Q: A tryptophan, closely followed by two arginines, marks one loop at this site on a histidine phosphatase family protein from Alphaproteobacteria. The target sequence is: MLLVRHGESAWNVVFGELRIDTGIADPELTATGREQAQSAAAQLAGQGVERLLASPYRRTLETASIIADTLGLDIEVEPLVRERCAFSCDQGSPPELLRRRWPSLDFTGLEPDWWGRRIESVDALQLRATEFIRRAALDPARERTAVVSHWGFILAATGRSVDNADIVRLPEAVPL

The starting design, a 64-residue minibinder with two helices, is: NLSPEKRELYQEIIKGLKKYIRYFEDALDEMGEDDPEEDIDLNEKALRQSQEHLAKIKRILAEN

Folding the sequences together gives this model.
């Protein structure tokens, strides 16, 4: 199973320059972020990906949409791979707004405040990452699945700090 | 110093930070005995940090 960090968002640009949390909730990709997603899609095309999961944030859904268009895949929404709610960008959008933007995706069962509404502890993130690894180990499709997720989730799941649109492999067991 | 585009962006950041501060104020008001002390502390820290960021961006905008 492969993990892909979403492309650059407007929040990433401002935080990098000013070291200020911008107050921007659920930001979109920048033009650079869309180019990064296209490059990630090209890298995935040779790797036998037949199933695509995405976190419910707009930045991950936009990245996944570019990959899905390139690979000819549908997107499955997976809230378990959402970012640790730590900054303004980690406030999500309600499912009603997401359905309007992505009417072909299934958001059934996504809670109205699925991102948690509150700052998430590092321990809580690690529990989610551990649960996802256990579920992936039992999934017969795991070797043909790619997942569009976030820096904090990928760090918790793999122990690796990755750049926007980087691709890393999910371990078969919880990292020590 | 600041371009008109950056002035407009920083004004949008101020609006966003004011909303985000209110979001934490509301979240903390809803927290109680069933919430771990660690979670309350994390959200109080985020509120303080957001207030500091708001003050910083307002100062940058005023000094240009």
């Amino acid at each position: 199973m492969l993990l892909v960090r979403h492309g650059e968002s407007a929040w990433n640009v401002v935080f990098g320059e000013l070291r200020i949390d911008t107050g921007i909730a659920d930001p979109e990709l920048t033009a650079t972020g869309r180019e990064q997603a296209q490059s990630a899609a090209a890298q995935l095309a040779g790797q036998g990906v037949e199933r695509l999961l995405a976190s419910p944030y707009r930045r991950t859904l936009e990245t996944a949409s570019i990959i899905a268009d390139t690979l000819g895949l549908d997107i499955e929404v997976e809230p378990l791979v959402r970012e640790r709610c730590a900054f303004s960008c980690d406030q999500g959008s309600p499912p009603e707004l997401l359905r309007r933007r992505w009417p072909s995706l299934d958001f059934t069962g996504l809670e109205p405040d699925w991102w948690g509404r509150r700052i998430e502890s590092v321990d809580a993130l690690q529990l989610r990452a551990t649960e996802f690894i256990r579920r992936a180990a039992l999934d017969p499709a795991r070797e043909r699945t790619a997942v569009v997720s976030h820096w904090g989730f990928i760090l918790a799941a793999t122990g690796r700090s990755v750049d926007n649109a980087d691709i890393v492999r999910l371990p078969e067991a919880v990292p020590l | 110093n600041l371009s008109p585009e950056k002035r407009e962006l920083y004004q949008e950041i101020i609006k966003g930070l004011k909303k985000y501060i209110r979001y934490f104020e509301d979240a903390l008001d809803e927290m109680g005995e069933d919430d771990p002390e660690e979670d309350i502390d994390l959200n109080e820290k985020a509120l303080r940090q957001s207030q500091e960021h708001l003050a910083k961006i307002k100062r940058i905008l005023a000094e240009n």

How much of what follows is measured?

A: None of it. The structures and binding effects are computed, so however reasonable they look, they remain predictions.

Q: Each design mutates the current lead, initially the starting binder. What happens with Lys6→Pro, Ile13→Pro, Glu30→Ala and Ile57→Val?

A: The calculation strongly disfavors them and finds no reliable binding arrangement. In the lead, Lys6 and Glu30 form salt bridges with target Glu17 and Arg117, while Ile13 and Ile57 rest against target Thr22 and Ile20. The prolines probably disrupt the first helix, though no mutation is tested alone.

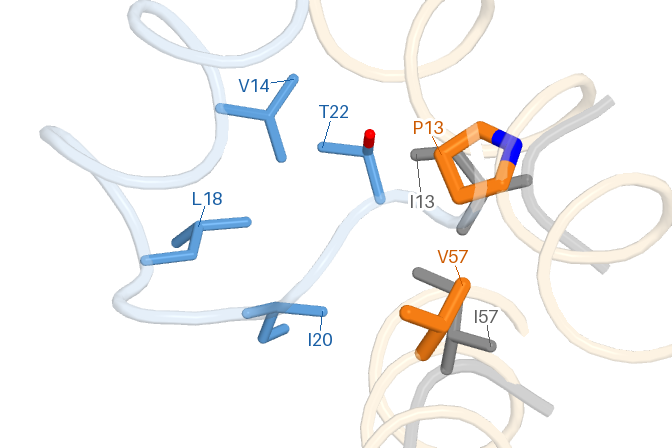
Ile13→Pro and Ile57→Val near target Val14, Leu18, Ile20 and Thr22, with old side chains gray, new ones orange and target residues blue. Dashes in these pictures mark polar contacts in a single prediction; the text goes by what most predictions agree on, which may be fewer bonds.

Q: And Lys56→Met, in the second helix?

A: It is predicted to destabilize the complex. Methionine still lies against target Ile20, but lacks the amino group that hydrogen-bonds to the backbone of target Leu18, a possible reason for the loss.

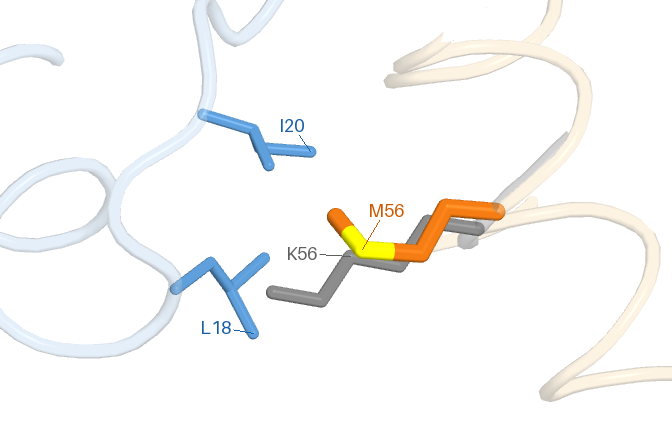
Lys56→Met beside target Leu18 and Ile20.

Q: What about Ala27→Trp, Asp35→Glu, Asn43→Val and His53→Glu?

A: This design is heavily disfavored, and its placement is uncertain. In the lead, Ala27 grazes target Arg118, Asp35 forms a salt bridge with that arginine, and Asn43 and His53 hydrogen-bond to the backbone of target Ile119 and Asp21, respectively. Valine's side chain cannot hydrogen-bond and tryptophan may be too bulky, but the effects are inseparable.

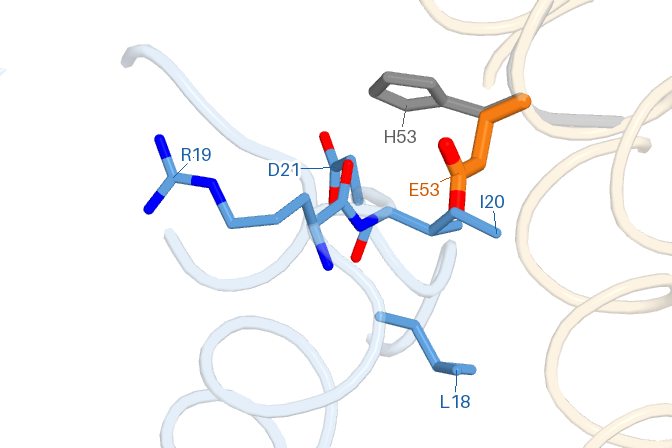
His53→Glu laid onto the earlier design's pose, near target Arg19, Ile20 and Asp21.

Q: How do Tyr10→Gln, Phe24→Ala, Leu42→Tyr and Ala46→Ile fare?

A: They are predicted to destabilize the complex greatly, leaving no trustworthy model. The lead's Tyr10 covers target Leu18, while Phe24, Leu42 and Ala46 surround target Ile119. Resizing so much of that nonpolar cluster at once may spoil its fit.

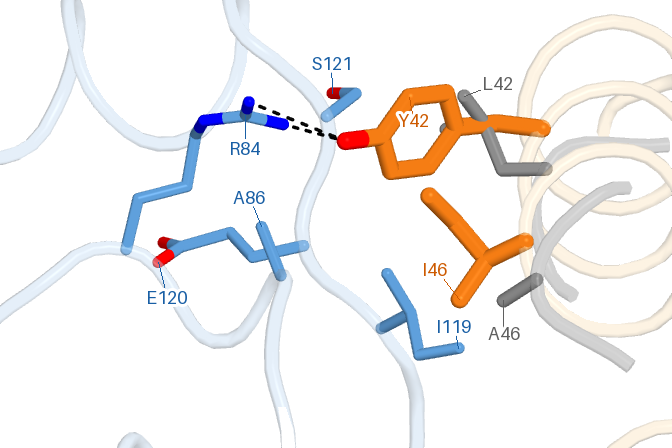
Leu42→Tyr and Ala46→Ile near target Ile119, Glu120 and Ser121.

Q: What comes of Leu17→Ser, Ala27→Ile and Glu37→Lys?

A: The calculation favors this design, which becomes the current lead. Ile27 reaches target Arg117 and Arg118, plausibly using the nonpolar stems of their side chains, which alanine hardly reached. Ser17 only brushes target Thr22 and Gly23, where leucine sat firmly, and the binder's Tyr20 now meets that glycine. Position 37 has no lasting target contact either way. No single mutation can claim the gain.

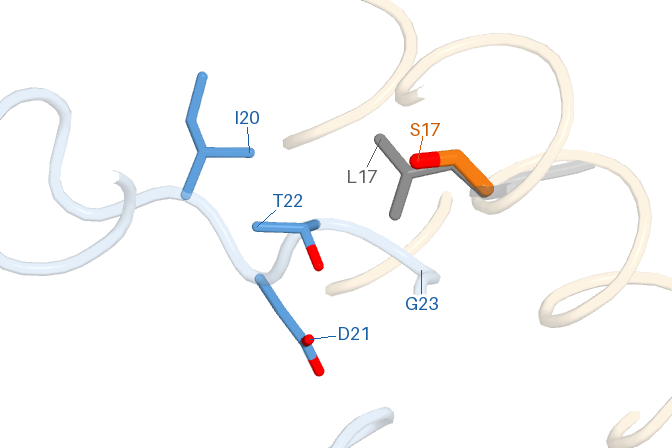
Leu17→Ser beside target Asp21, Thr22 and Gly23.

Q: What does Leu42→Tyr do alone?

A: It is disfavored. Tyrosine touches target Ile119 and Ser121 just as leucine does, so the contacts don't explain the result. The larger, rigid ring may simply fit less well.

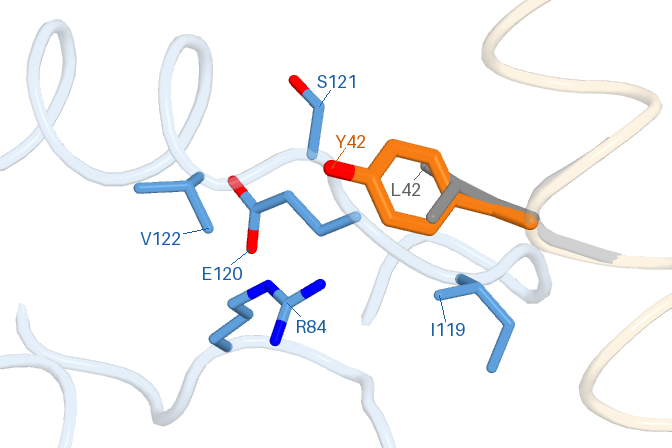
Leu42→Tyr beside target Ile119 and Ser121.

Q: And Tyr23→Trp, Glu38→Arg, Ala46→Asp and His53→Lys?

A: A large destabilization is predicted, with no dependable binding geometry. The lead's Tyr23 hydrogen-bonds to target Trp115 and the backbone of target Arg117, an arrangement tryptophan is unlikely to copy. Asp46 would bring charge against target Ile119, and Lys53 replaces a histidine bonded to the target backbone. Either change could outweigh any relief from removing Glu38's negative charge near target Asp123.

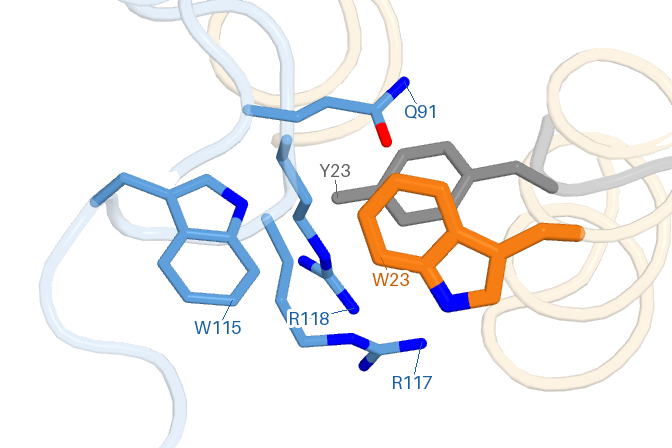
Tyr23→Trp laid onto the earlier design's pose, near target Gln91, Trp115 and Arg117.

Q: What about Lys6→Ile, early in the first helix?

A: The calculation disfavors it. The salt bridge to target Glu17 disappears, isoleucine finds no stable partner, and the binder's Tyr20 loses touch with target Gly23. The charge pair seems useful in this lead.

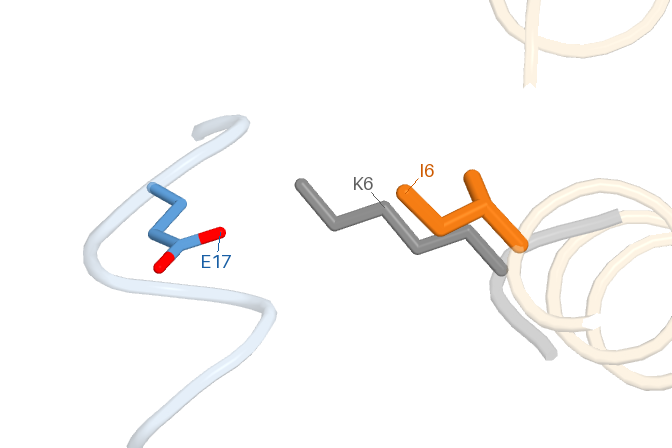
Lys6→Ile near target Glu17.

Q: How about Gly16→Ala, Gln49→Asn, Ser50→Ala and His53→Asp?

A: Together they are predicted to stabilize the complex, and all carry forward into the current lead. Ala16 nestles against target Gly23 and Ile24, where glycine offered little, and alanine generally suits helices better. The binder's Ser17 gains a hydrogen bond to the backbone of target Thr22. Asp53 keeps histidine's contact with target Ile20 and its bond to the backbone of target Asp21. Positions 49 and 50 stay clear of the target. The credit belongs to the group.

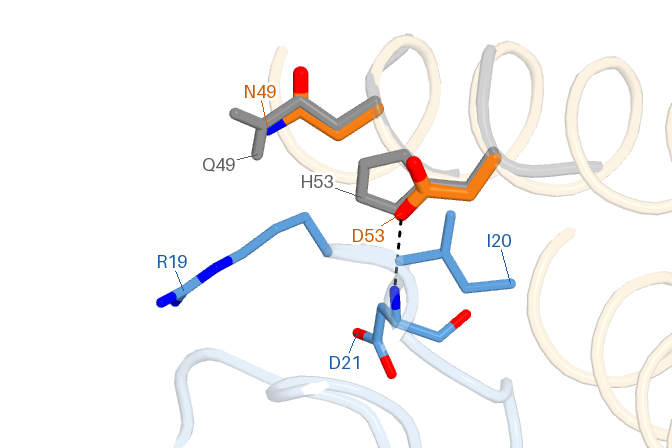
His53→Asp and Gln49→Asn near target Arg19, Ile20 and Asp21.

Q: What follows from Ile13→Gln, Tyr23→Glu, Glu30→Ile and Ile60→Leu?

A: They are strongly disfavored. Glu23 forms a salt bridge with target Arg117, but tyrosine's hydrogen bonds and ring contacts vanish, as does Glu30's bridge to that arginine. Gln13 loses target Val14, and Leu60 only skims the surface. The binder's Tyr10, Ala16 and Ser17 also lose contacts, suggesting a broadly loosened first helix.

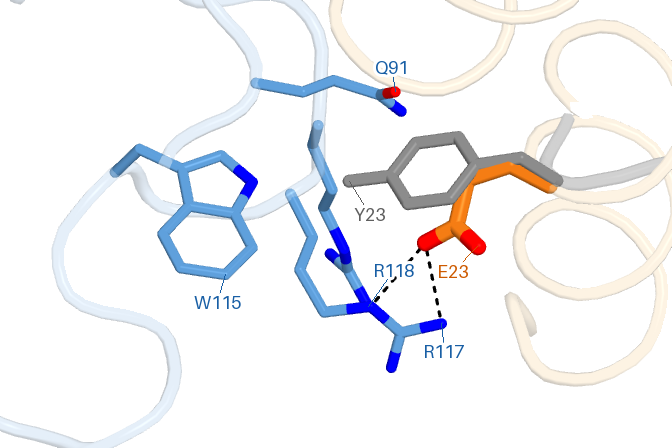
Tyr23→Glu near target Gln91, Trp115 and Arg117.

Q: And Asp53→Ser?

A: Predicted stability is essentially unchanged, so Asp53 stays. Serine also touches target Ile20 and hydrogen-bonds to the backbone of target Asp21, suggesting that negative charge is unnecessary here.

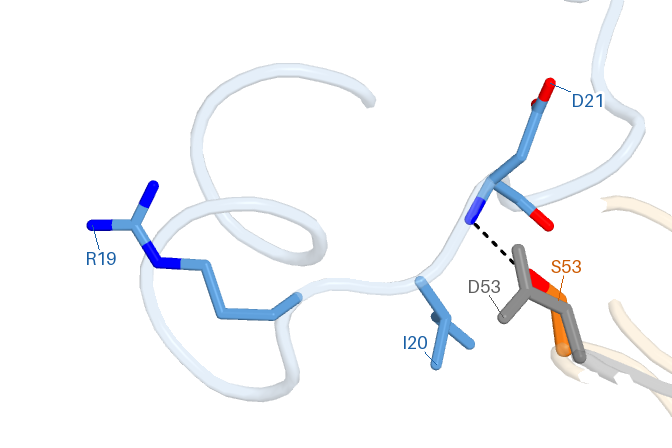
Asp53→Ser beside target Ile20 and Asp21.

Q: What does Phe24→Leu do in the first helix?

A: It is favored by the calculation and joins the current lead. Leucine touches target Ile119 more lightly than phenylalanine does, while the binder's Tyr20 regains contact with target Phe87. The smaller side chain may let its neighbors settle, though the contacts alone don't establish that.

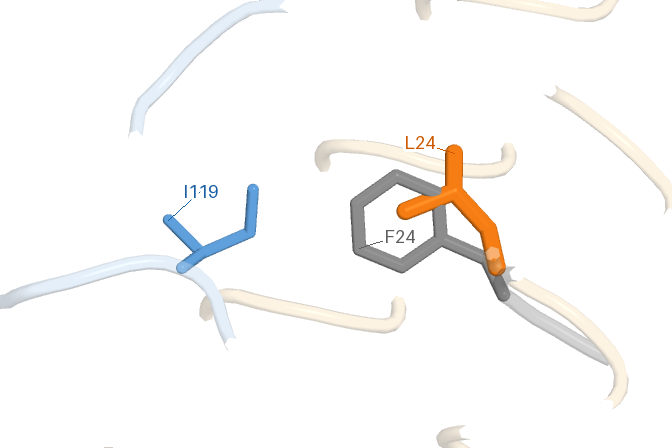
Phe24→Leu beside target Ile119.

Q: What about Asp41→Glu, Asp53→Ser and Arg59→Gln?

A: The calculation is about neutral, and the lead stands. Positions 41 and 59 do not engage the target, and Ser53 again preserves the backbone bond. The binder's Lys56 recovers its hydrogen bond to target Leu18, absent in the lead, without evident net benefit.

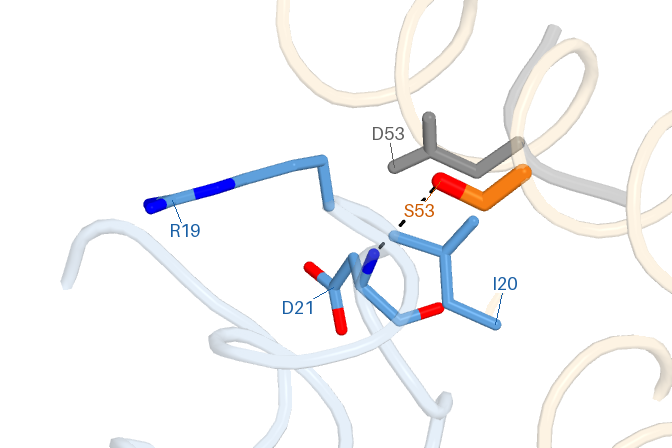
Asp53→Ser near target Arg19, Ile20 and Asp21.

Q: And Glu8→Ala?

A: It is neither favored nor disfavored, and is not kept. Neither side chain at this first-helix position makes a persistent target contact.

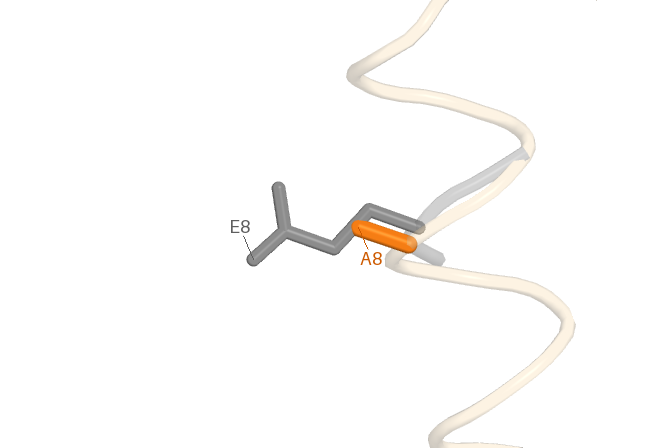
Glu8→Ala, with no target residue close enough to draw.

Q: How does Asp34→Glu fare, in the connecting loop?

A: The prediction hardly moves, so Asp34 remains. The mutation preserves the charge, and neither residue holds on to the target.

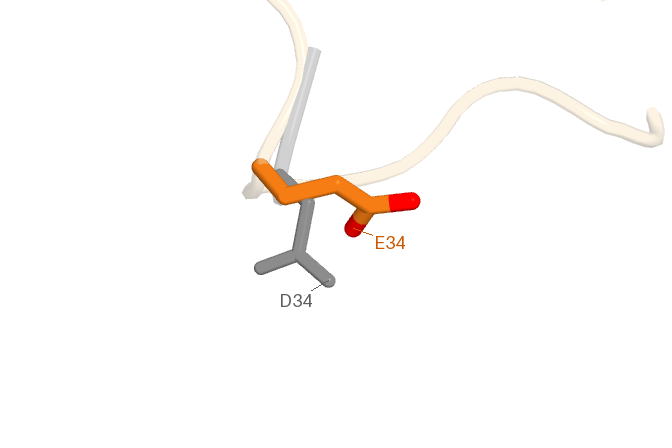
Asp34→Glu, with no target residue near enough to show.

Q: What about Ile13→Val, Ile27→Thr, Leu42→Glu and Lys56→Tyr?

A: They are predicted to destabilize the complex. Val13 loses target Val14, Thr27 loses target Arg117, and Glu42 loses target Ser121. Tyr56 keeps lysine's contact with target Ile20, but the binder's Ile57 no longer reaches it. The binder's Tyr20 also drops its bond to target Ser88. Thinner nonpolar packing is a plausible shared cause.

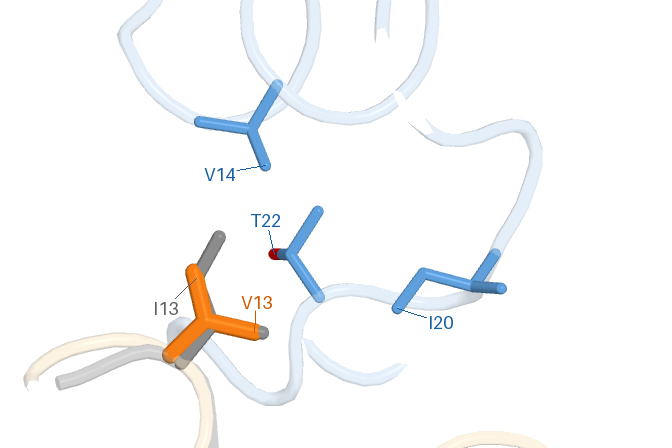
Ile13→Val near target Val14, Ile20 and Thr22.

Q: Which design is best overall?

A: The lead combining Gly16→Ala, Leu17→Ser, Phe24→Leu, Ala27→Ile, Glu37→Lys, Gln49→Asn, Ser50→Ala and His53→Asp. It is strongly favored over the start, with a confidently predicted interface. Its sequence is: NLSPEKRELYQEIIKASKKYIRYLEDILDEMGEDDPKEDIDLNEKALRNAQEDLAKIKRILAEN

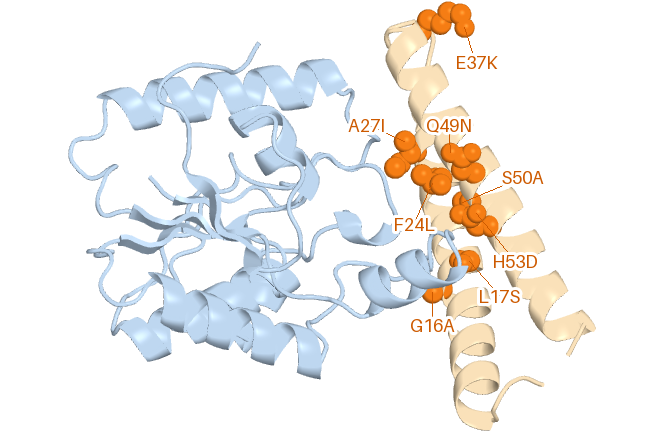
The whole final complex, with the target pale blue, the binder pale orange and side chains that differ from the start as orange spheres.

Q: What does this target want from a binder?

A: The predictions favor close nonpolar packing and hydrogen bonds to exposed loop backbone. On the binder, small Ala16 and Ser17 fit along target Thr22 to Ile24, with Ile13 beside target Val14. Tyr20 lies against target Phe87 and Ser88, and Tyr23 bonds to target Trp115 and Arg117. Ile27, Glu30 and Asp35 meet target Arg117 and Arg118 with nonpolar bulk and negative charge, though none was tested alone.

Around target Ile119, the calculation prefers leucine to the aromatics tried at binder positions 24 and 42, alongside Ala46 and the backbone-bonding Asn43. Near target Ile20, it accepts aspartate or serine at binder position 53, with Lys56 and Ile57 nearby. Lys6 is also preferred to isoleucine, although its salt bridge is absent from the final model.

The predictions argue against prolines in the first helix, replacing Tyr23, and charges against target Ile119, with the caution that these were tried only in combination with other mutations.